The binder covers a surface of the universal stress protein from Thiothrix in which a run of exposed strands lies between two helices. One side combines hydrophobic residues with an accessible strand edge, while the other is rich in charged side chains.

The target sequence is: MYRYQHLLAPIDFSNSSINVVQRARELAEMYDARLTLLHVLEDVPLGIEPFGESTSLMLNEELRNQQRENAEKQMQSLIQQLNLPLSVEPAIKEGFATDTILEFAQHKNIDLIVIAHSGKKGFLGFLGSTANAVVKATQCDVLVMRDHVA

The starting binder is a nanobody (VHH) with the sequence: QVQLVESGGGLVQAGGSLRLSCAASGRTLRDYSMGWFRQAPGKEREIVGAIIGGTTITYYADSVRGRVTISRDYAQNTVYLQMNSLKPEDTAVYYCAALRDGPNTILSSEGDYDYWGQGTQVTVSS

Here is the predicted structure of the unmutated complex.
């Protein structure tokens, strides 16, 4: 039975994220299914322990809090920009992108993941390697969107 | 376990503003999504908006979009509903509710909320 009930769209707030969300929304409407938008805040290594160790830890925590706040603002902006309905639920999780996507999908009983094939170059991107790893490891269906208009 | 108490209701002129508060006790609200609902006389209870647990992300019903804002103060364990440009049709009893996240929970579904306040009356005169 391939009536999807809950779709997941992992996003990185790039231009490709808009296309992923719009496609996932169309599919969710077709199946009368729920849709969750997931952004993963990846860990940023900070391997310096100077004489002020406690100060370093406080700065690391504040940086992480600021990253989370920025991601929440970007998510809110995307929801408003696309006029997403209440049936579309946002989520922000911390961790490694592939592991977090897979764990989330299992926990929320996701039955279709809509994910971009590739994304940003040069900087932190939610891209290709994540999509390939998700396709290989997940037990639910995956739709990989290609970037045909580069 | 979680007790919710709404306050801030009252009589207000059309075009005015009102801020409702929902104070929680028993547990911190950090991991709960919080919904504001309202029930007008003779009507079914409907969602006004919600704030997603652990985040600042908010959703609003179309009937109030652009006129209301939901915010949360973790230190006071309180959720707020700021309502502006009030209309007579906003007259209702307003309820706050707490939802613990689960695999099949729906933010707009009142049946999914575990804890409810007793409500506060908002009356908007023309």
């Amino acid at each position: 039975m391939y009536r999807y009930q809950h779709l997941l769209a992992p996003i990185d707030f790039s231009n490709s994220s808009i296309n992923v969300v719009q496609r996932a929304r169309e599919l969710a409407e077709m199946y009368d299914a729920r849709l969750t938008l997931l952004h993963v805040l990846e860990d940023v290594p900070l391997g310096i322990e100077p004489f002020g160790e406690s100060t370093s830890l406080m700065l690391n925590e504040e940086l992480r809090n600021q990253q989370r706040e920025n991601a929440e603002k970007q998510m809110q902006s995307l929801i408003q920009q696309l006029n997403l309905p209440l049936s579309v639920e946002p989520a922000i999780k911390e961790g490694f992108a592939t592991d977090t996507i897979l764990e989330f999908a299992q926990h929320k009983n996701i039955d279709l993941i809509v994910i971009a094939h590739s994304g940003k170059k040069g900087f932190l991107g939610f891209l290709g390697s994540t999509a390939n790893a998700v396709v290989k490891a997940t037990q639910c269906d995956v739709l990989v969107m290609r970037d045909h208009v580069a | 376990q979680v007790q919710l108490v709404e306050s801030g209701g009252g009589l207000v002129q059309a075009g005015g503003s009102l801020r409702l508060s929902c104070a929680a006790s028993g547990r911190t609200l950090r991991d709960y999504s919080m919904g504001w609902f309202r029930q007008a006389p003779g009507k079914e209870r409907e969602i006004v908006g919600a704030i997603i647990g652990g985040t600042t992300i908010t959703y609003y019903a179309d009937s109030v979009r652009g006129r209301v804002t939901i915010s949360r103060d973790y230190a006071q364990n309180t959720v707020y509903l700021q309502m502006n440009s009030l209309k007579p049709e906003d007259t209702a009893v307003y309820y706050c509710a707490a939802l613990r996240d689960g695999p099949n929970t729906i933010l707009s579904s009142e049946g999914d909320y575990d804890y409810w306040g007793q409500g506060t009356q908002v009356t908007v005169s023309s």

Residues are numbered sequentially along each chain, without an antibody numbering scheme. Every structure and outcome here is a computed prediction of the interface, and none has been tested by experiment.

In the starting design, the binder's CDR2 lies against the target's helical Glu72, Met75, Gln76 and Ile79 and the stretch from Pro85 to Pro90. CDR3 reaches the target's Arg34, Glu89 and Lys108. Each mutant is made from, and compared with, the best design so far, called the template.

Leu107Asp, in CDR3, is predicted to be damaging. The original leucine rests against the target's Glu89, whereas the mutant cannot be placed on the target with confidence. Replacing a nonpolar contact with a carboxylate beside another carboxylate is a plausible cause.

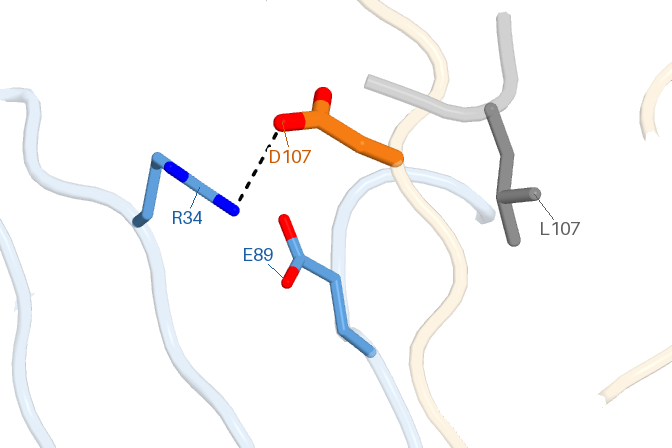
Leu107Asp near the target's Arg34 and Glu89, with the old side chain in gray, the new one in orange and target residues in blue. Each close-up shows one of several predicted models, with close polar atoms joined by dashes; the discussion ignores those that don't recur across predictions.

Asp101Thr, in the same loop, scores below the template. Aspartate forms a salt bridge with the target's Lys108, which neutral threonine cannot reproduce. The mutant has no reliable binding pose, suggesting that the charge pair helps to locate CDR3.

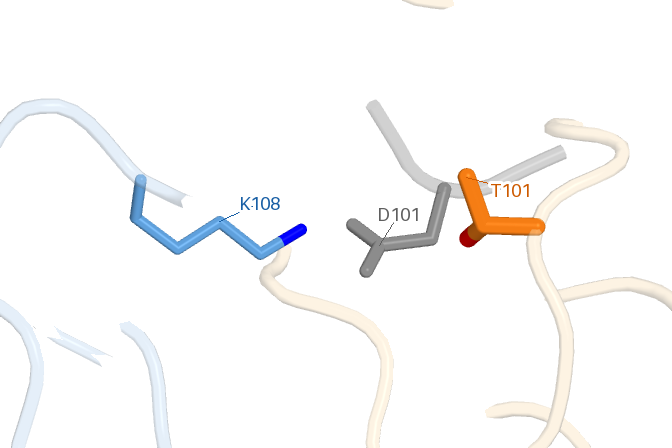
Asp101Thr with the target's Lys108.

Pro103Glu is predicted to be tolerated, scoring about level with the template. The proline backbone hydrogen-bonds to the target's Arg34; glutamate finds no lasting partner, and the backbone bond from the binder's Thr105 to Arg34 also disappears. These bonds seem dispensable, but the edit brings no gain and is not kept.

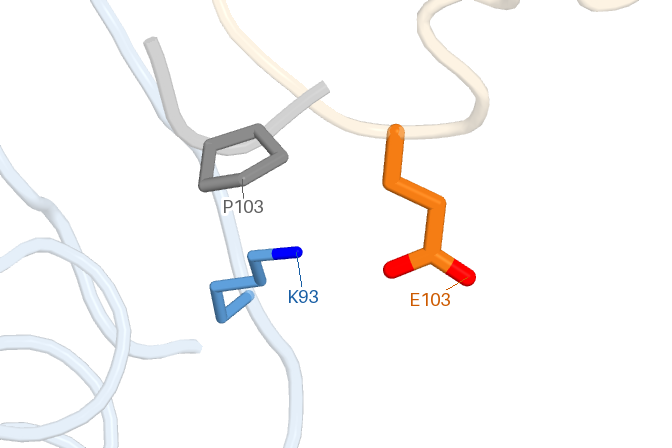
Pro103Glu near the target's Lys93, with the old binder laid onto the new pose.

Ile106Val is expected to help, and the mutant becomes the template. Isoleucine at this CDR3 position only grazes the target's Arg34 and Glu89, while valine settles against Arg34. The shorter branch may let the loop sit closer to the arginine.

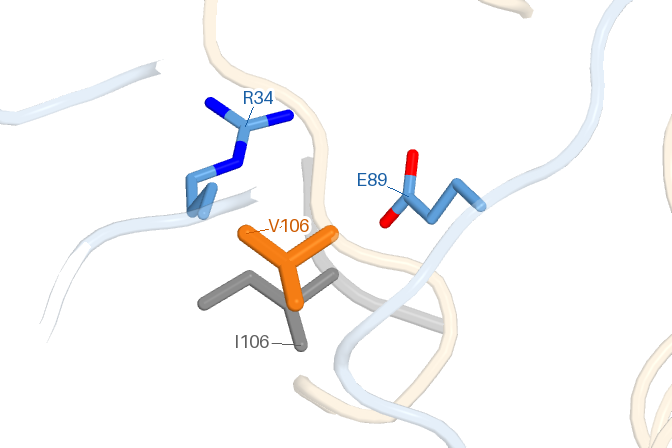
Ile106Val with the target's Arg34 and Glu89.

Val106Phe scores above that template and replaces it. Where valine meets only Arg34, the ring lies against the target's His6, Arg34, Ser87 and Glu89. Nearby, the binder's Asn104 gains a hydrogen bond to the target's Asn109, and Thr105 exchanges its backbone bond to Arg34 for backbone and side-chain bonds to Lys108. A flat aromatic face probably suits this site because it can span several strands and stack on arginine or histidine.

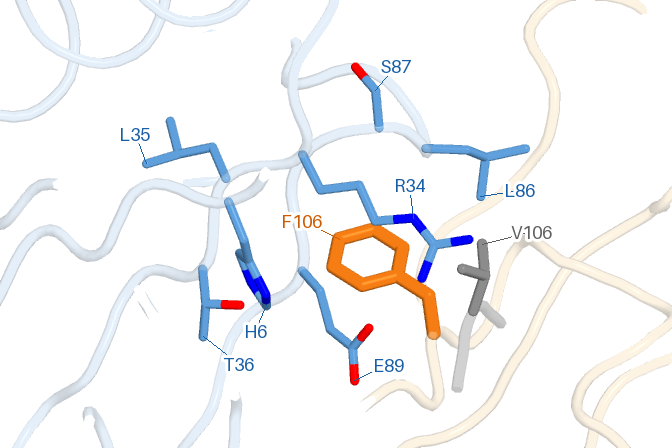
Val106Phe among target residues including His6, Arg34, Ser87 and Glu89.

Thr105Lys is predicted to be advantageous and is carried forward. Threonine's hydrogen bonds to the target's Lys108 are lost, and the new lysine only brushes Glu89 and Lys108. The contacts do not explain the gain, although a loose attraction to Glu89 is conceivable.

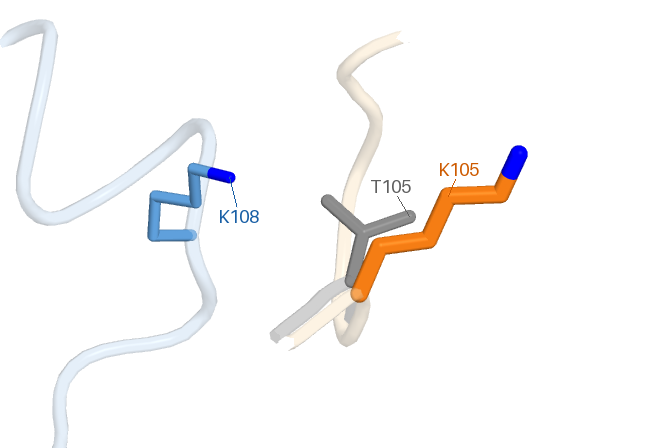
Thr105Lys beside the target's Lys108.

Glu110Ser is expected to make little difference, and the template stays. Neither glutamate nor serine makes a persistent contact with the target, so the charge at this CDR3 position appears to matter little.

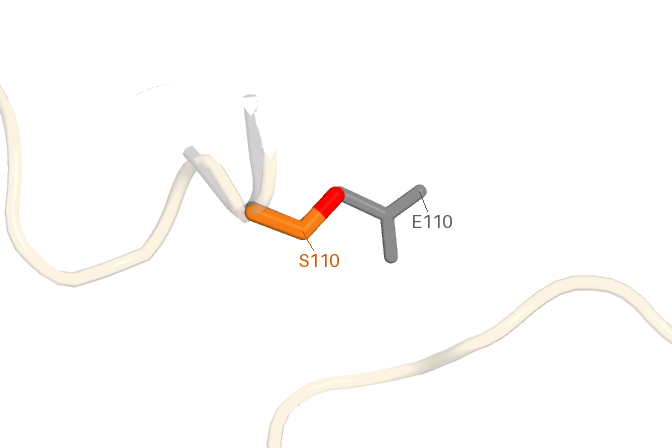
Glu110Ser, with no target residue close enough to be drawn.

Phe106Asn scores far below the template. The ring's contacts with the target's His6, Arg34 and Glu89 vanish, and asparagine makes no stable ones in their place. The binder's Leu107 also loses its packing and backbone hydrogen bond with Glu89, and Ile57 leaves the target's Ile92. The binder's Tyr59 recovers contacts with Ile79 and Val88 that this template lacks, but they do not compensate. A small polar amide apparently cannot supply the packing that valine offers in part and phenylalanine more fully.

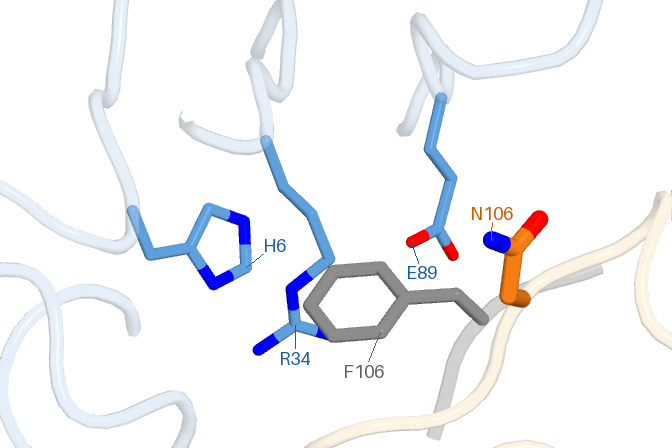
Phe106Asn with the target's His6, Arg34 and Glu89.

Asp101Thr, now made on the template carrying Thr105Lys/Ile106Phe, is predicted to be severely damaging. The salt bridge to the target's Lys108 gives way to no consistent contact, and the binder's Ile57 comes away from Ile92. The improved packing elsewhere in CDR3 does not seem to make the charge pair redundant.

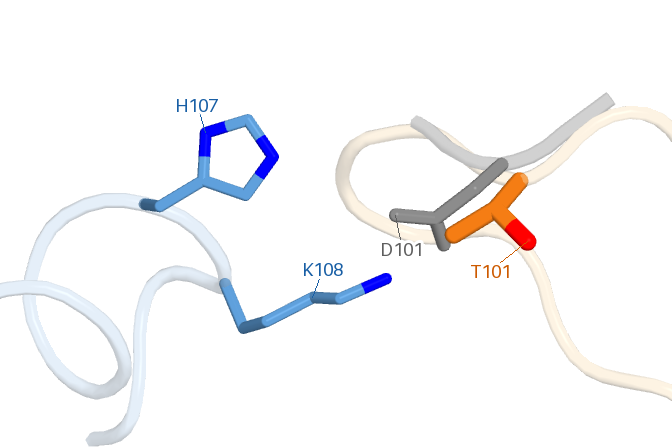
Asp101Thr near the target's His107 and Lys108.

Ala50Phe, at the start of CDR2, is expected to help and enters the template. Alanine has no regular contact with the target, whereas phenylalanine reaches Leu86, an exposed loop residue. The binder's Tyr59 also regains its packing on Ile79 and its hydrogen bond to the Val88 backbone. The ring probably fills a gap and shields the leucine from water.

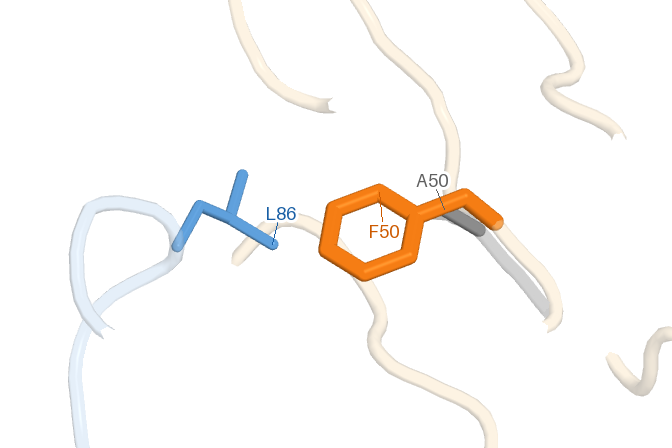
Ala50Phe with the target's Leu86.

With Gly102Leu, in CDR3, the design scores below the template. Both residues form a backbone hydrogen bond to the target's Lys108, so the contacts leave the loss unexplained. The loop may need glycine's small size or backbone freedom.

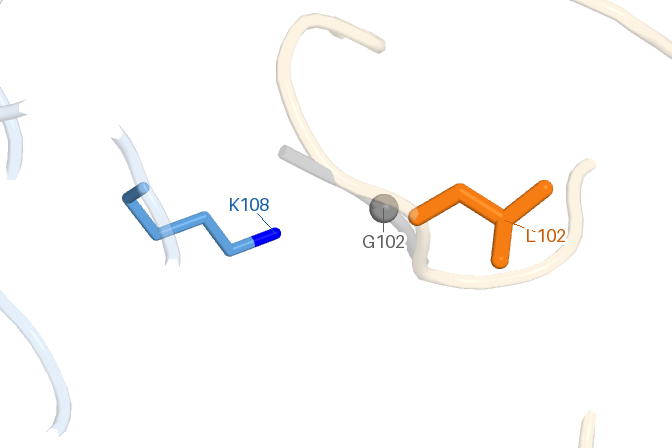
Gly102Leu beside the target's Lys108.

Asp101Gln is expected to hurt. Glutamine still reaches the target's Lys108, but through a hydrogen bond in place of the salt bridge. Together with the threonine mutants, this suggests that a neutral polar group is an incomplete substitute for the negative charge.

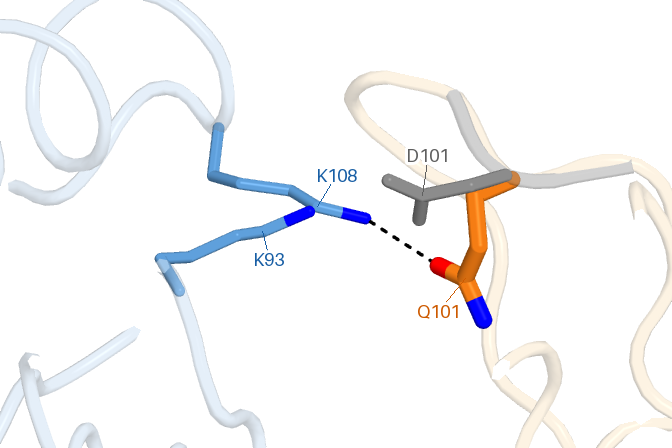
Asp101Gln with the target's Lys93 and Lys108.

Leu107Ile is predicted to be tolerated, with no real gain, and leucine is retained. Both isomers lie against the target's Glu89 and bond to it through the backbone. Given the earlier aspartate result, nonpolar character seems more important here than the pattern of branching.

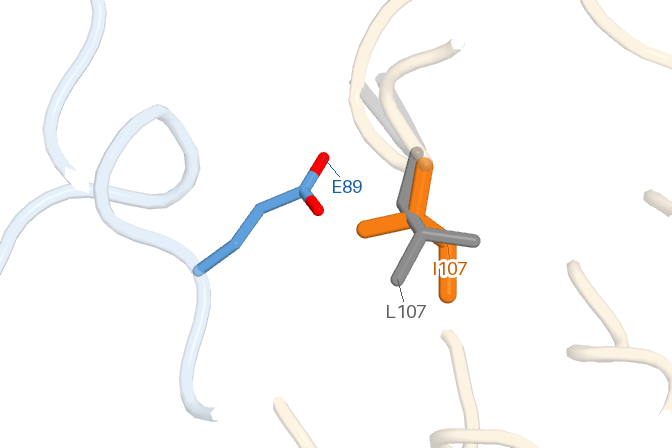
Leu107Ile against the target's Glu89.

Gly102Asp scores below the template. Glycine's backbone hydrogen bond to the target's Lys108 is lost, and aspartate makes only a glancing contact with the lysine despite their opposite charges. Since a nonpolar and an acidic replacement both fare worse, the position probably accommodates side chains poorly.

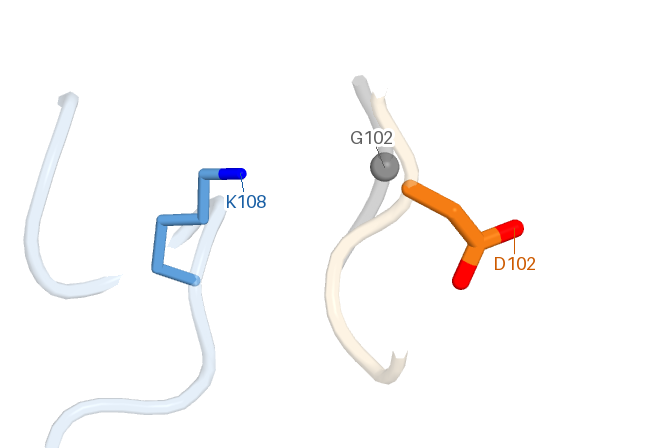
Gly102Asp beside the target's Lys108.

Tyr59Trp, in CDR2, is expected to hurt badly. Tyrosine nestles among the target's Ile79, Leu84, Pro85, Leu86, Val88 and Pro90 and hydrogen-bonds to the backbone of Pro85 and Val88. Tryptophan keeps only the packing on Ile79, Pro85 and Leu86. The indole is probably too wide for this recess, and it lacks the hydroxyl that can satisfy the backbone groups there.

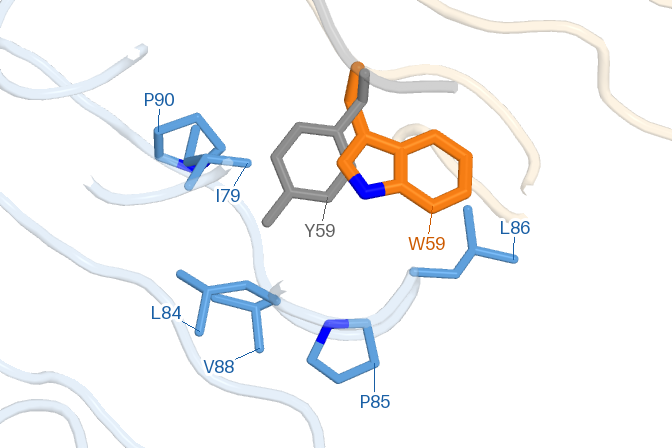
Tyr59Trp among the target's Ile79, Leu84, Pro85, Leu86, Val88 and Pro90.

For Ser109Pro, in CDR3, the predicted damage is large. Serine only skims the target's Arg34, and proline holds no contact, so little is lost directly. However, the binder's Phe106 loses its packing on Glu89, and Ser108 its packing on Leu86. Proline restricts the backbone and removes an amide hydrogen, which may distort the loop that presents these residues.

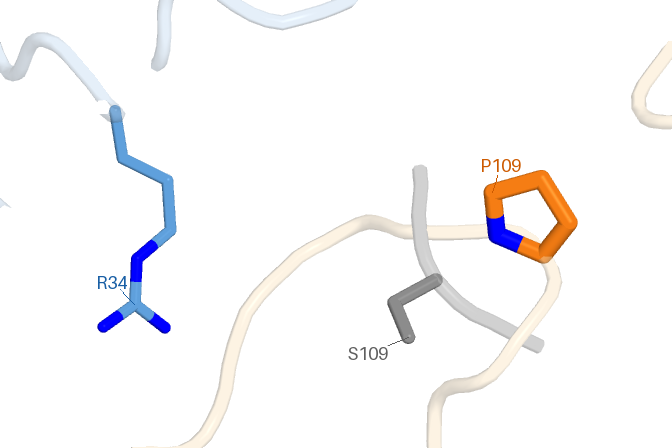
Ser109Pro near the target's Arg34.

Thr56Pro, in CDR2, scores below the template. Threonine hydrogen-bonds to the target's Glu72 through both backbone and side chain, while proline, with neither an amide hydrogen nor a hydroxyl, merely leans on it. The binder's adjacent Ile57 also loses contact with Glu72 and Pro90, so the bonds probably help to hold this segment against the helix.

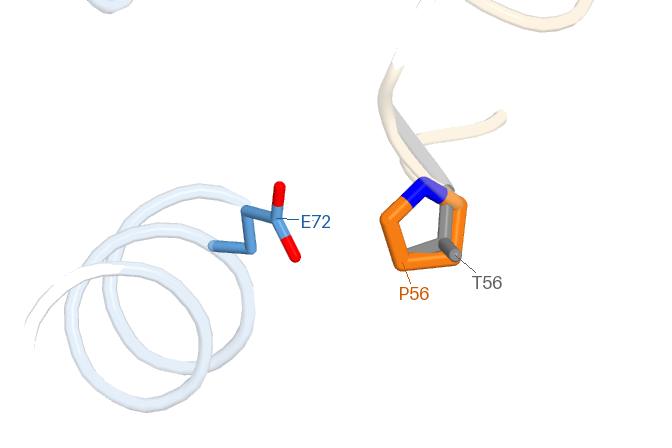
Thr56Pro with the target's Glu72.

The best design overall carries Ala50Phe/Thr105Lys/Ile106Phe. It scores far above the starting nanobody, and its interface is predicted with confidence.

Its sequence is: QVQLVESGGGLVQAGGSLRLSCAASGRTLRDYSMGWFRQAPGKEREIVGFIIGGTTITYYADSVRGRVTISRDYAQNTVYLQMNSLKPEDTAVYYCAALRDGPNKFLSSEGDYDYWGQGTQVTVSS

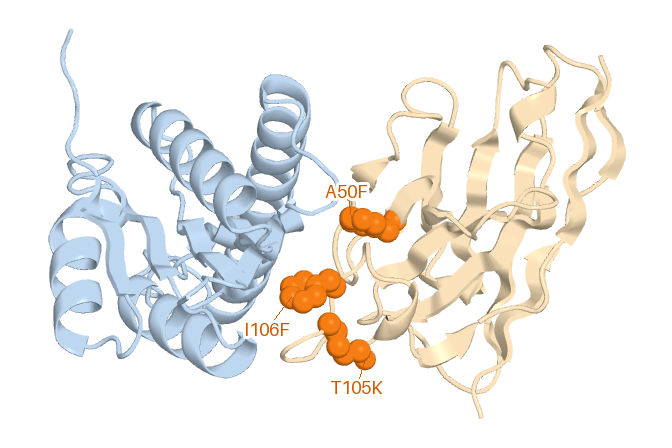
The final complex, with the target in pale blue, the binder in pale orange and the side chains that differ from the start as orange spheres.

On this target, the predictions favor a binder that combines well-fitted aromatic rings with a few specific polar anchors. In CDR2, these are tyrosine at 59 in the recess between the target's Ile79 and Pro90, phenylalanine at 50 over Leu86, and hydrogen-bond donors at 56 for Glu72. In CDR3, they are aspartate at 101 paired with the target's Lys108, phenylalanine at 106 across His6, Arg34 and Glu89, and leucine or isoleucine at 107 against Glu89. Glycine is preferred at 102 and lysine over threonine at 105, for less certain reasons, while positions 103 and 110 accept the substitutions tried. The predictions argue against neutralizing the binder's position 101, placing a small polar residue at 106 or an acid at 107, enlarging 59 to tryptophan, and introducing proline at 56 or 109.